Designing a minibinder against triphosphoribosyl-dephospho-CoA synthase

A phenylalanine ring sits among alanines and leucines on a helical surface of triphosphoribosyl-dephospho-CoA synthase from Pseudomonadaceae, with arginines and aspartates nearby. What should a 64-residue minibinder offer such a site? Every complex here is a computed model, and every binding outcome is a prediction drawn from it.

Target: LLVAAAPLEPRRTQAGEVAARAGRIALLDDPAAAIGDSHGERVRRRYGVGGTREEARLGFPRAVRHGLPQLWRSREGGAGEQNARLDALLAIMSVLDDTCVLHRAGRVGLAVMQDGARAVLAAGGSASLAGRRRLCELDRRLLALNAPPAGARDLLAACLFLDRLPAVSGGWAGSL

Starting binder: SFVLKILIKLAKKLLKKKKKPSPKLKKLFKKFKKAFKKSEKNPSKYIDVVKALDEFLKQLEKEF

Predicted complex (target, then binder):
């Protein structure tokens, strides 16, 4: 029927729908937040990136399409919860134009973050020996650049929220 | 951060829709907000935000 594409990943599809609604509601409830501080606006303008506002407006695509699938894959692969969350963070870092990193370390710092995160995942993730070595190298480089990936960390929190929402929304969604 | 503010608003909305949120659930929500405020002053405290959010969501799931 009409939901053939959605039923293959119903948990992710539900997460995407909730994330889109949450982003729109938050922007409607606080229009001043859409303006943001001048600091973040300058980074977005200087580097031509949309930042976390655009992420929310689009329904958190890096959380929904990158972080969450990696969180679930790593759990299913037996990585354990802490390593699964680290792998989800790395998946987000690999594709995110993190405005905190851009502000502190420019495009060089962004490339360090994105390429380093991809290298960790390609080496087998944070639970593997080779992945752990590359993770330690990435962490050292980001610390040296004073470039914590704060945007990616925030989107990991969004992944944790979205991960549990199908169980929660199923309960309160039935009362809507 | 803008994302965390959205998550706090979403959590508040879920609490408002819960018919009788327990005192424990309300306390965990306050703990999450407090951890967020601390992490804005000290980014090294970000792990506490994740832990507090996780505790809040576990309790919320349990009560729904």
């Amino acid at each position: 029927l009409l939901v053939a594409a959605a039923p293959l990943e119903p948990r992710r599809t539900q997460a995407g729908e909730v994330a889109a609604r949450a982003g729109r509601i938050a922007l409607l409830d606080d229009p001043a937040a859409a303006i943001g501080d001048s600091h973040g606006e300058r980074v977005r303008r200087r580097y031509g990136v949309g930042g976390t506002r655009e992420e929310a407006r689009l329904g958190f695509p890096r959380a929904v399409r990158h972080g969450l699938p990696q969180l679930w894959r790593s759990r299913e692969g037996g990585a354990g919860e802490q390593n699964a969350r680290l792998d989800a963070l790395l998946a987000i870092m690999s594709v995110l134009d993190d405005t905190c990193v851009l502000h502190r370390a420019g495009r060089v710092g962004l490339a360090v973050m994105q390429d380093g995160a991809r290298a960790v995942l390609a080496a087998g993730g944070s639970a593997s020996l080779a992945g752990r070595r590359r993770l330690c190298e990435l962490d050292r480089r980001l610390l040296a650049l004073n470039a914590p990936p704060a945007g990616a960390r925030d989107l990991l929190a969004a992944c944790l929220f979205l991960d549990r929402l199908p169980a929660v929304s199923g309960g309160w969604a039935g009362s809507l | 951060s803008f994302v965390l503010k959205i998550l706090i608003k979403l959590a508040k909305k879920l609490l408002k829709k819960k018919k009788k949120p327990s005192p424990k659930l309300k306390k965990l929500f306050k703990k999450f907000k407090k951890a967020f405020k601390k992490s804005e002053k000290n980014p090294s405290k970000y792990i506490d935000v994740v832990k507090a959010l996780d505790e809040f969501l576990k309790q919320l799931e349990k009560e729904f």

That ring is the target's Phe161, and the binder meets the site with helices 1 and 3. Substitutions are always in the binder, and each mutant is made from the current lead, initially the starting design.

1. What happens with Phe36Tyr and Lys38Ala, at two helix 2 positions that make no lasting contact with the target? The mutant comes out about level in the prediction and is set aside. Neither new residue engages the target either, which probably explains the indifference.

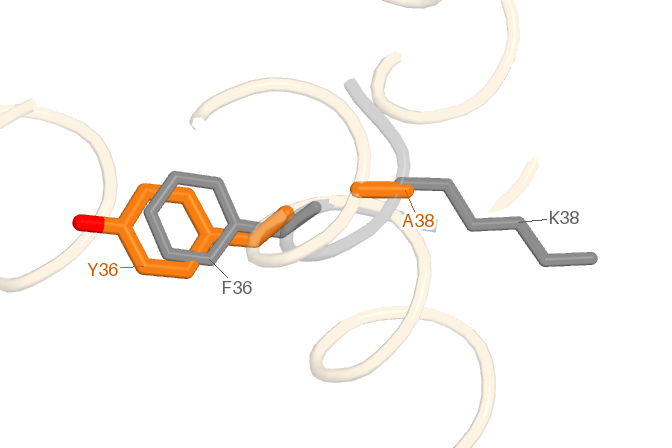
Phe36Tyr and Lys38Ala, with old side chains gray and new ones orange; target residues, blue in close-ups, are too distant to appear. The close-ups each come from a single predicted structure, whose polar contacts are dashed; a bond that most other predictions lack is treated as absent in the text.

2. Leu53 in helix 3 rests against the target's Ala157 and Phe161, so how does Leu53Phe fare? It underperforms in silico. The ring keeps both partners, but binder Ala11 loses touch with Phe161, suggesting that rigid bulk here disturbs neighboring packing.

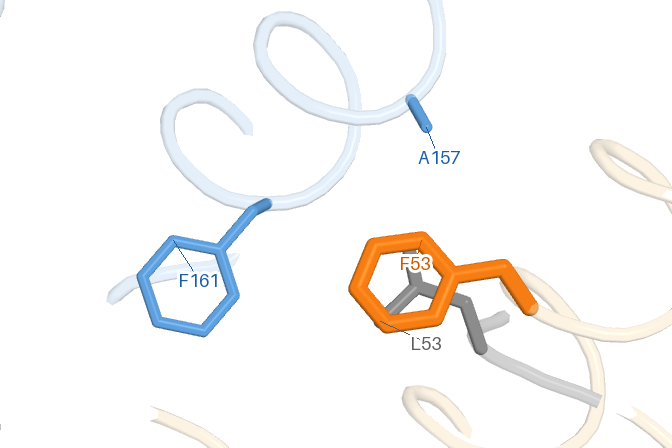
Leu53Phe beside target Ala157 and Phe161.

3. What if Leu53Phe is joined by Tyr46Leu? This helix 3 tyrosine leans on target Arg153 and hydrogen-bonds to the backbone of Arg153 and Asp154. The calculation disfavors the pair. Leu46 touches target Ala150 and Arg153 without those bonds, and position 53 keeps its partners. Since Leu53Phe is unfavorable alone, the part played by Leu46 is unclear.

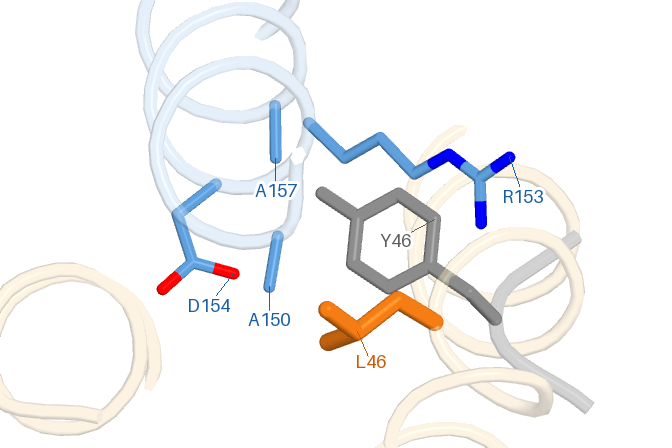
Tyr46Leu with target Ala150, Arg153, Asp154 and Ala157.

4. And Tyr46Phe, which keeps the ring but removes the hydrogen-bonding hydroxyl? This mutant comes out ahead in the prediction and becomes the current lead. Phe46 lies against target Arg153 and Asp154, so the ring's packing appears to matter more than the hydroxyl's bonds.

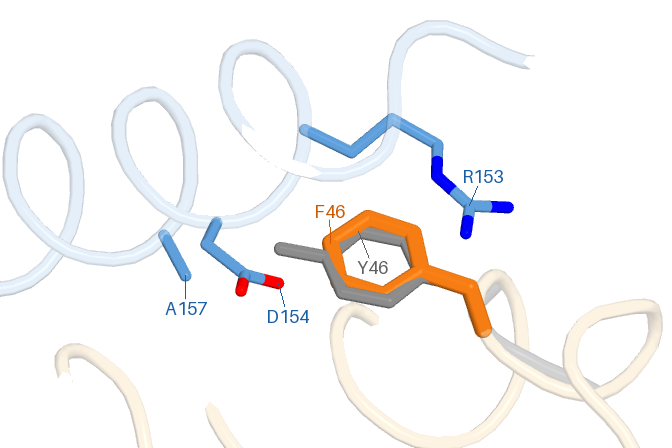
Tyr46Phe with target Arg153, Asp154 and Ala157.

5. What do Lys13Asn, Phe46Ala and Asp54Glu do together? Lys13 grazes target Ile25, Phe46 covers target Arg153 and Asp154, and Asp54 forms salt bridges with target Arg85 and Arg164. The mutant comes out behind in the prediction. Glu54 keeps both bridges, Asn13 has no stable partner, and Ala46 retains only Arg153. Losing the ring is a plausible cause, though it is not isolated.

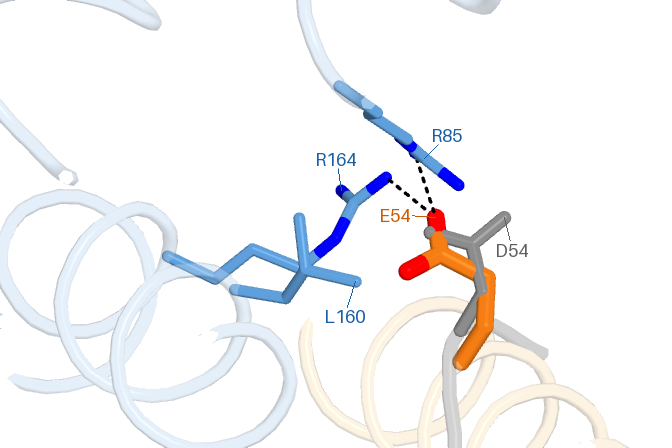
Asp54Glu with target Arg85, Leu160 and Arg164.

6. Phe2, early in helix 1, nestles among the target's Leu27, Ala33, Thr52, Arg53 and Ala56. What follows from Phe2Leu? The calculation shows no real preference, and Phe2 stays. Leucine holds only Leu27 and Arg53, hinting that the ring's wider reach adds little.

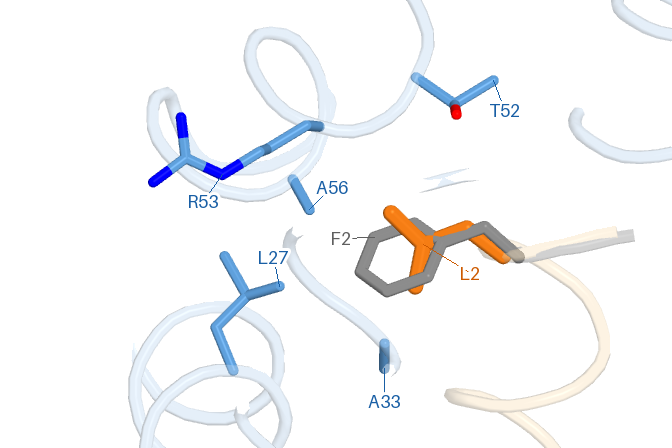
Phe2Leu among target Leu27, Ala33, Thr52, Arg53 and Ala56.

7. How about Asp54Leu with Leu60Phe, both in helix 3? Asp54 pairs with target Arg85 and Arg164, while Leu60 has no consistent contact in the current lead. The mutant outperforms in silico and takes over as lead. Leu54 meets target Leu160, and the binder's new Phe60 reaches target Val168. Added nonpolar contact may outweigh the lost salt bridges, but neither substitution can claim the gain alone.

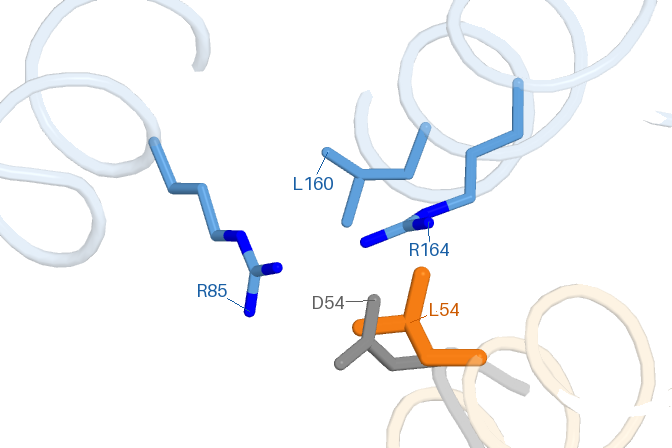
Asp54Leu with target Arg85, Leu160 and Arg164.

8. What should we expect of Leu7Tyr, Lys9Asn and Phe46Trp? Leu7 sits on target Ala157, Ala158 and Phe161, Lys9 skims target Ala26, Asp29 and Asp30, and Phe46 rests on target Arg153 and Asp154. The calculation strongly disfavors this mutant. No reliable binding arrangement emerges, leaving no contacts to interpret. Crowding by the two larger side chains is one possibility.

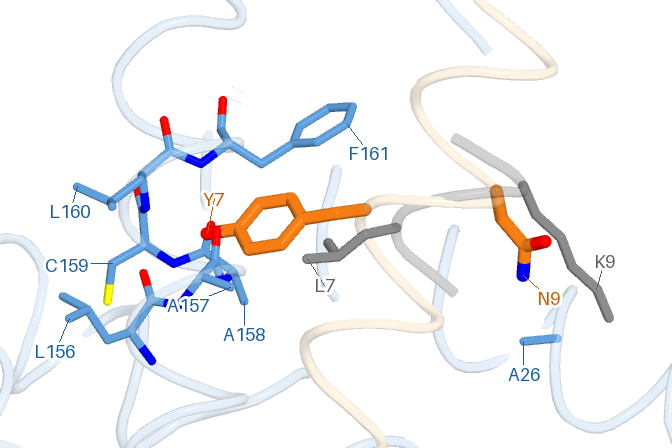
Leu7Tyr and Lys9Asn, overlaid on the earlier design's pose, with target Ala26 and Leu156 through Phe161.

9. Leu53 now touches only target Phe161, so what does Leu53Met bring? It is favored by the calculation and is carried forward. Met53 spans target Ala157, Leu160 and Phe161, and binder Phe46 also gains Ala157. A flexible, unbranched chain seems to follow this surface better than leucine or phenylalanine.

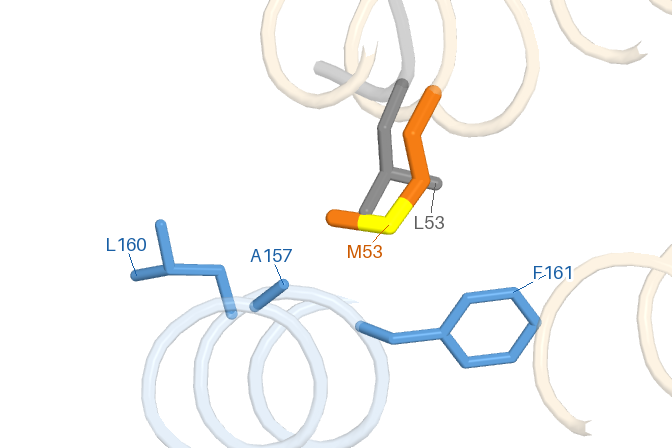
Leu53Met with target Ala157, Leu160 and Phe161.

10. Where do Leu10Phe, Leu14Phe and Leu54Val take us? In helix 1, Leu10 contacts target Ala22, Phe161 and Leu176, and Leu14 contacts target Phe161, Leu165 and Leu176. Leu54 brushes target Arg85, Leu160 and Arg164. The mutant comes out far behind in the prediction. Phe10 meets target Val18, Ala22, Phe161 and Trp172, Phe14 only Trp172, and Val54 nothing consistently. The rings may fit poorly around Phe161, though shortening residue 54 could contribute.

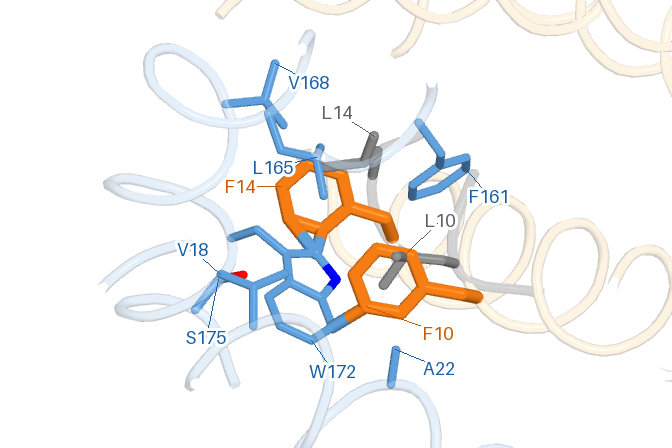
Leu10Phe and Leu14Phe with target residues including Val18, Ala22, Phe161 and Trp172.

11. Ala11 points its methyl group at target Phe161. What does Ala11Leu do? It underperforms badly in silico. Leucine still touches Phe161, but contacts shift along helix 1: binder Ile6 loses target Ala22, and binder Lys17 loses a hydrogen bond to the backbone of target Ser175. The larger side chain probably nudges the helix out of place.

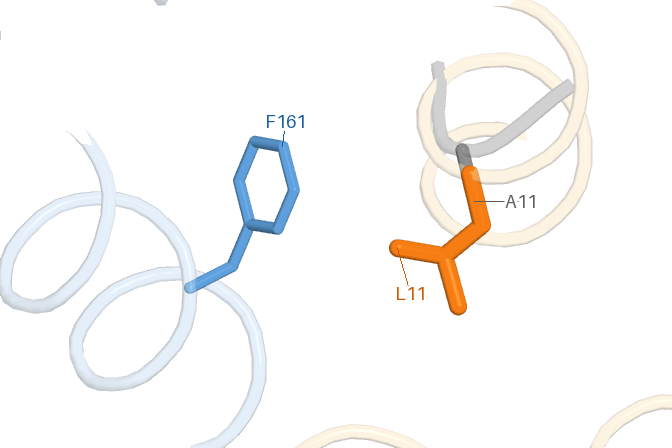
Ala11Leu beside target Phe161.

12. What of Met53Trp, where methionine lies across target Ala157, Leu160 and Phe161? The mutant is heavily disfavored by the calculation. It cannot be placed on the target with any certainty, but together with Leu53Phe it suggests that this space suits aromatic rings poorly.

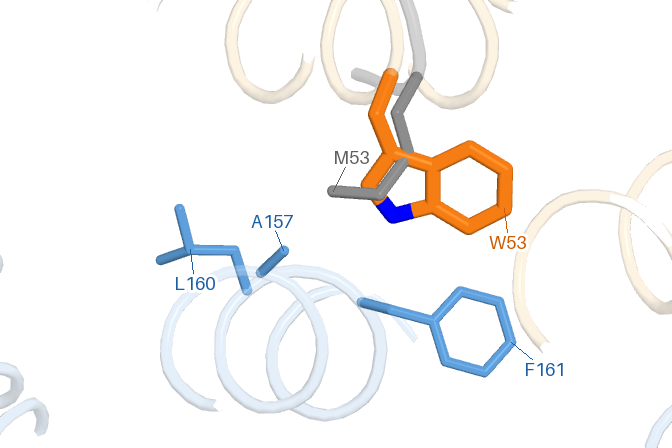
Met53Trp with target Ala157, Leu160 and Phe161.

13. How does Ala11Leu behave alongside Lys13Val, given that Ala11 touches target Phe161 and Lys13 target Ile25? In the prediction, the pair comes out far behind. Leu11 stays on Phe161 and Val13 finds target Leu176, while binder Ile6 again loses target Ala22. Leu11, costly by itself, is the likely cause.

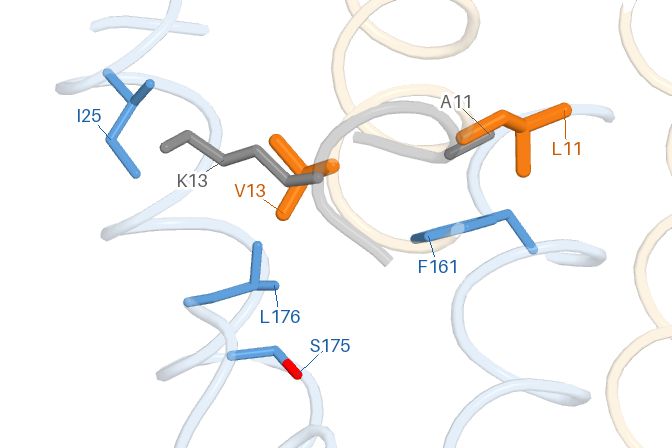
Lys13Val and Ala11Leu with target Ile25, Phe161, Ser175 and Leu176.

14. What comes of Ile6Val, Pro43Ser and Glu61Val? Ile6 lies against the target's Ala22, Ala26 and Phe60, loop residue Pro43 just reaches target Arg153, and Glu61 forms a salt bridge with target Arg164. The mutant outperforms in silico and becomes the current lead. Val6 and Ser43 keep their predecessors' contacts, Val61 settles on target Pro166, and binder Leu10 gains target Val18. Nonpolar packing may again repay a lost salt bridge, although the three effects cannot be separated.

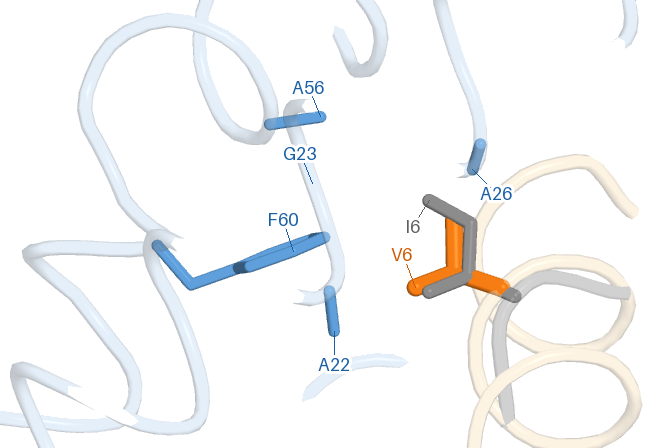
Ile6Val with target Ala22, Gly23, Ala26, Ala56 and Phe60.

15. Leu10 now sits among target Val18, Ala22 and Phe161. What is the effect of Leu10Glu? The calculation disfavors it by a wide margin. The binder adopts a different pose, with Glu10 against target Leu165, probably because burying a carboxylate in the original nonpolar patch costs too much.

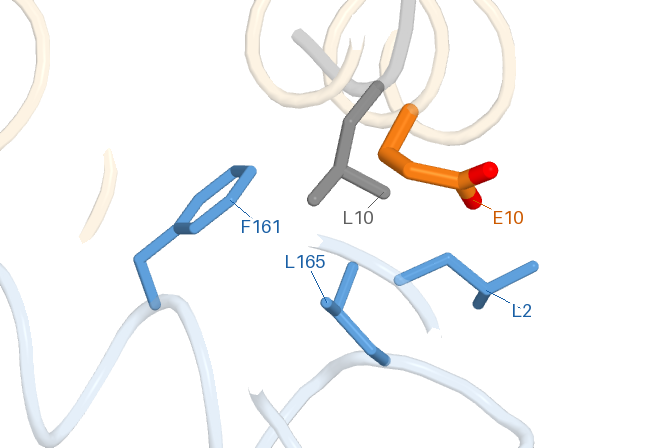
Leu10Glu, with the two binders overlaid, near target Leu2, Phe161 and Leu165.

16. What about Lys17His with Leu54Trp, where Lys17 rests on target Ser175 and Leu176, and Leu54 on target Arg164? This mutant underperforms the current lead in silico. His17 only grazes the lysine's partners, while Trp54 covers target Leu160 and Arg164. Either looser contact at 17 or bulk at 54 could be responsible.

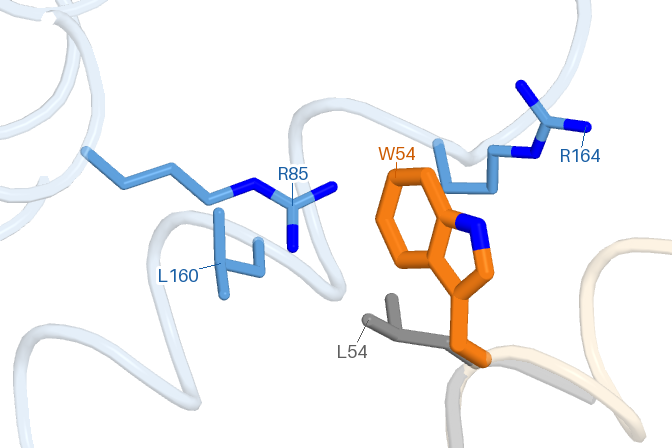
Leu54Trp with target Arg85, Leu160 and Arg164.

The best design overall is mutant 14, which carries Ile6Val, Pro43Ser, Tyr46Phe, Leu53Met, Asp54Leu, Leu60Phe and Glu61Val. It comes out far ahead of the start in the prediction, and its interface is modeled with confidence.

Final binder: SFVLKVLIKLAKKLLKKKKKPSPKLKKLFKKFKKAFKKSEKNSSKFIDVVKAMLEFLKQFVKEF

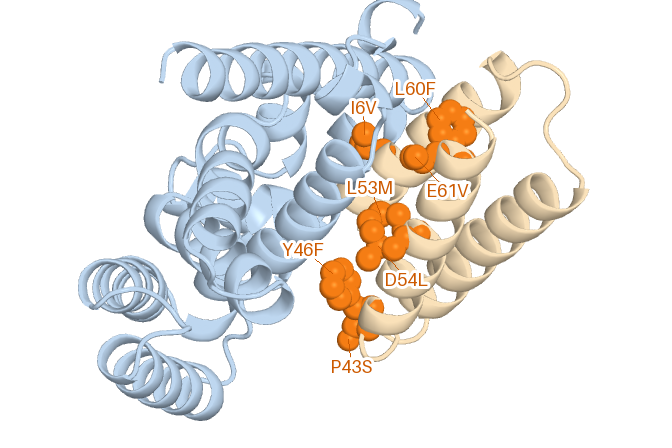
The whole final complex, with the target pale blue, the binder pale orange and side chains that differ from the start as orange spheres.

So what does this target want? The predictions favor a closely fitted nonpolar collar around its Phe161, built from binder Leu7, Leu10, Ala11, Leu14, Met53 and Leu57. They prefer a small residue at 11, an uncharged aliphatic one at 10 and flexible methionine at 53. At 46, phenylalanine fares best against the target's Arg153, Asp154 and Ala157.

Toward the target's Arg164, Pro166 and Trp172, the predictions favor binder Leu54, Phe60 and Val61 even at the expense of salt bridges, though these were introduced only in combinations. Binder position 2 accepts leucine or phenylalanine. The calculations argue against leucine at 11, a negative charge at 10 and aromatic rings at 53, and, less certainly, against rings at 7, 10, 14 and 54.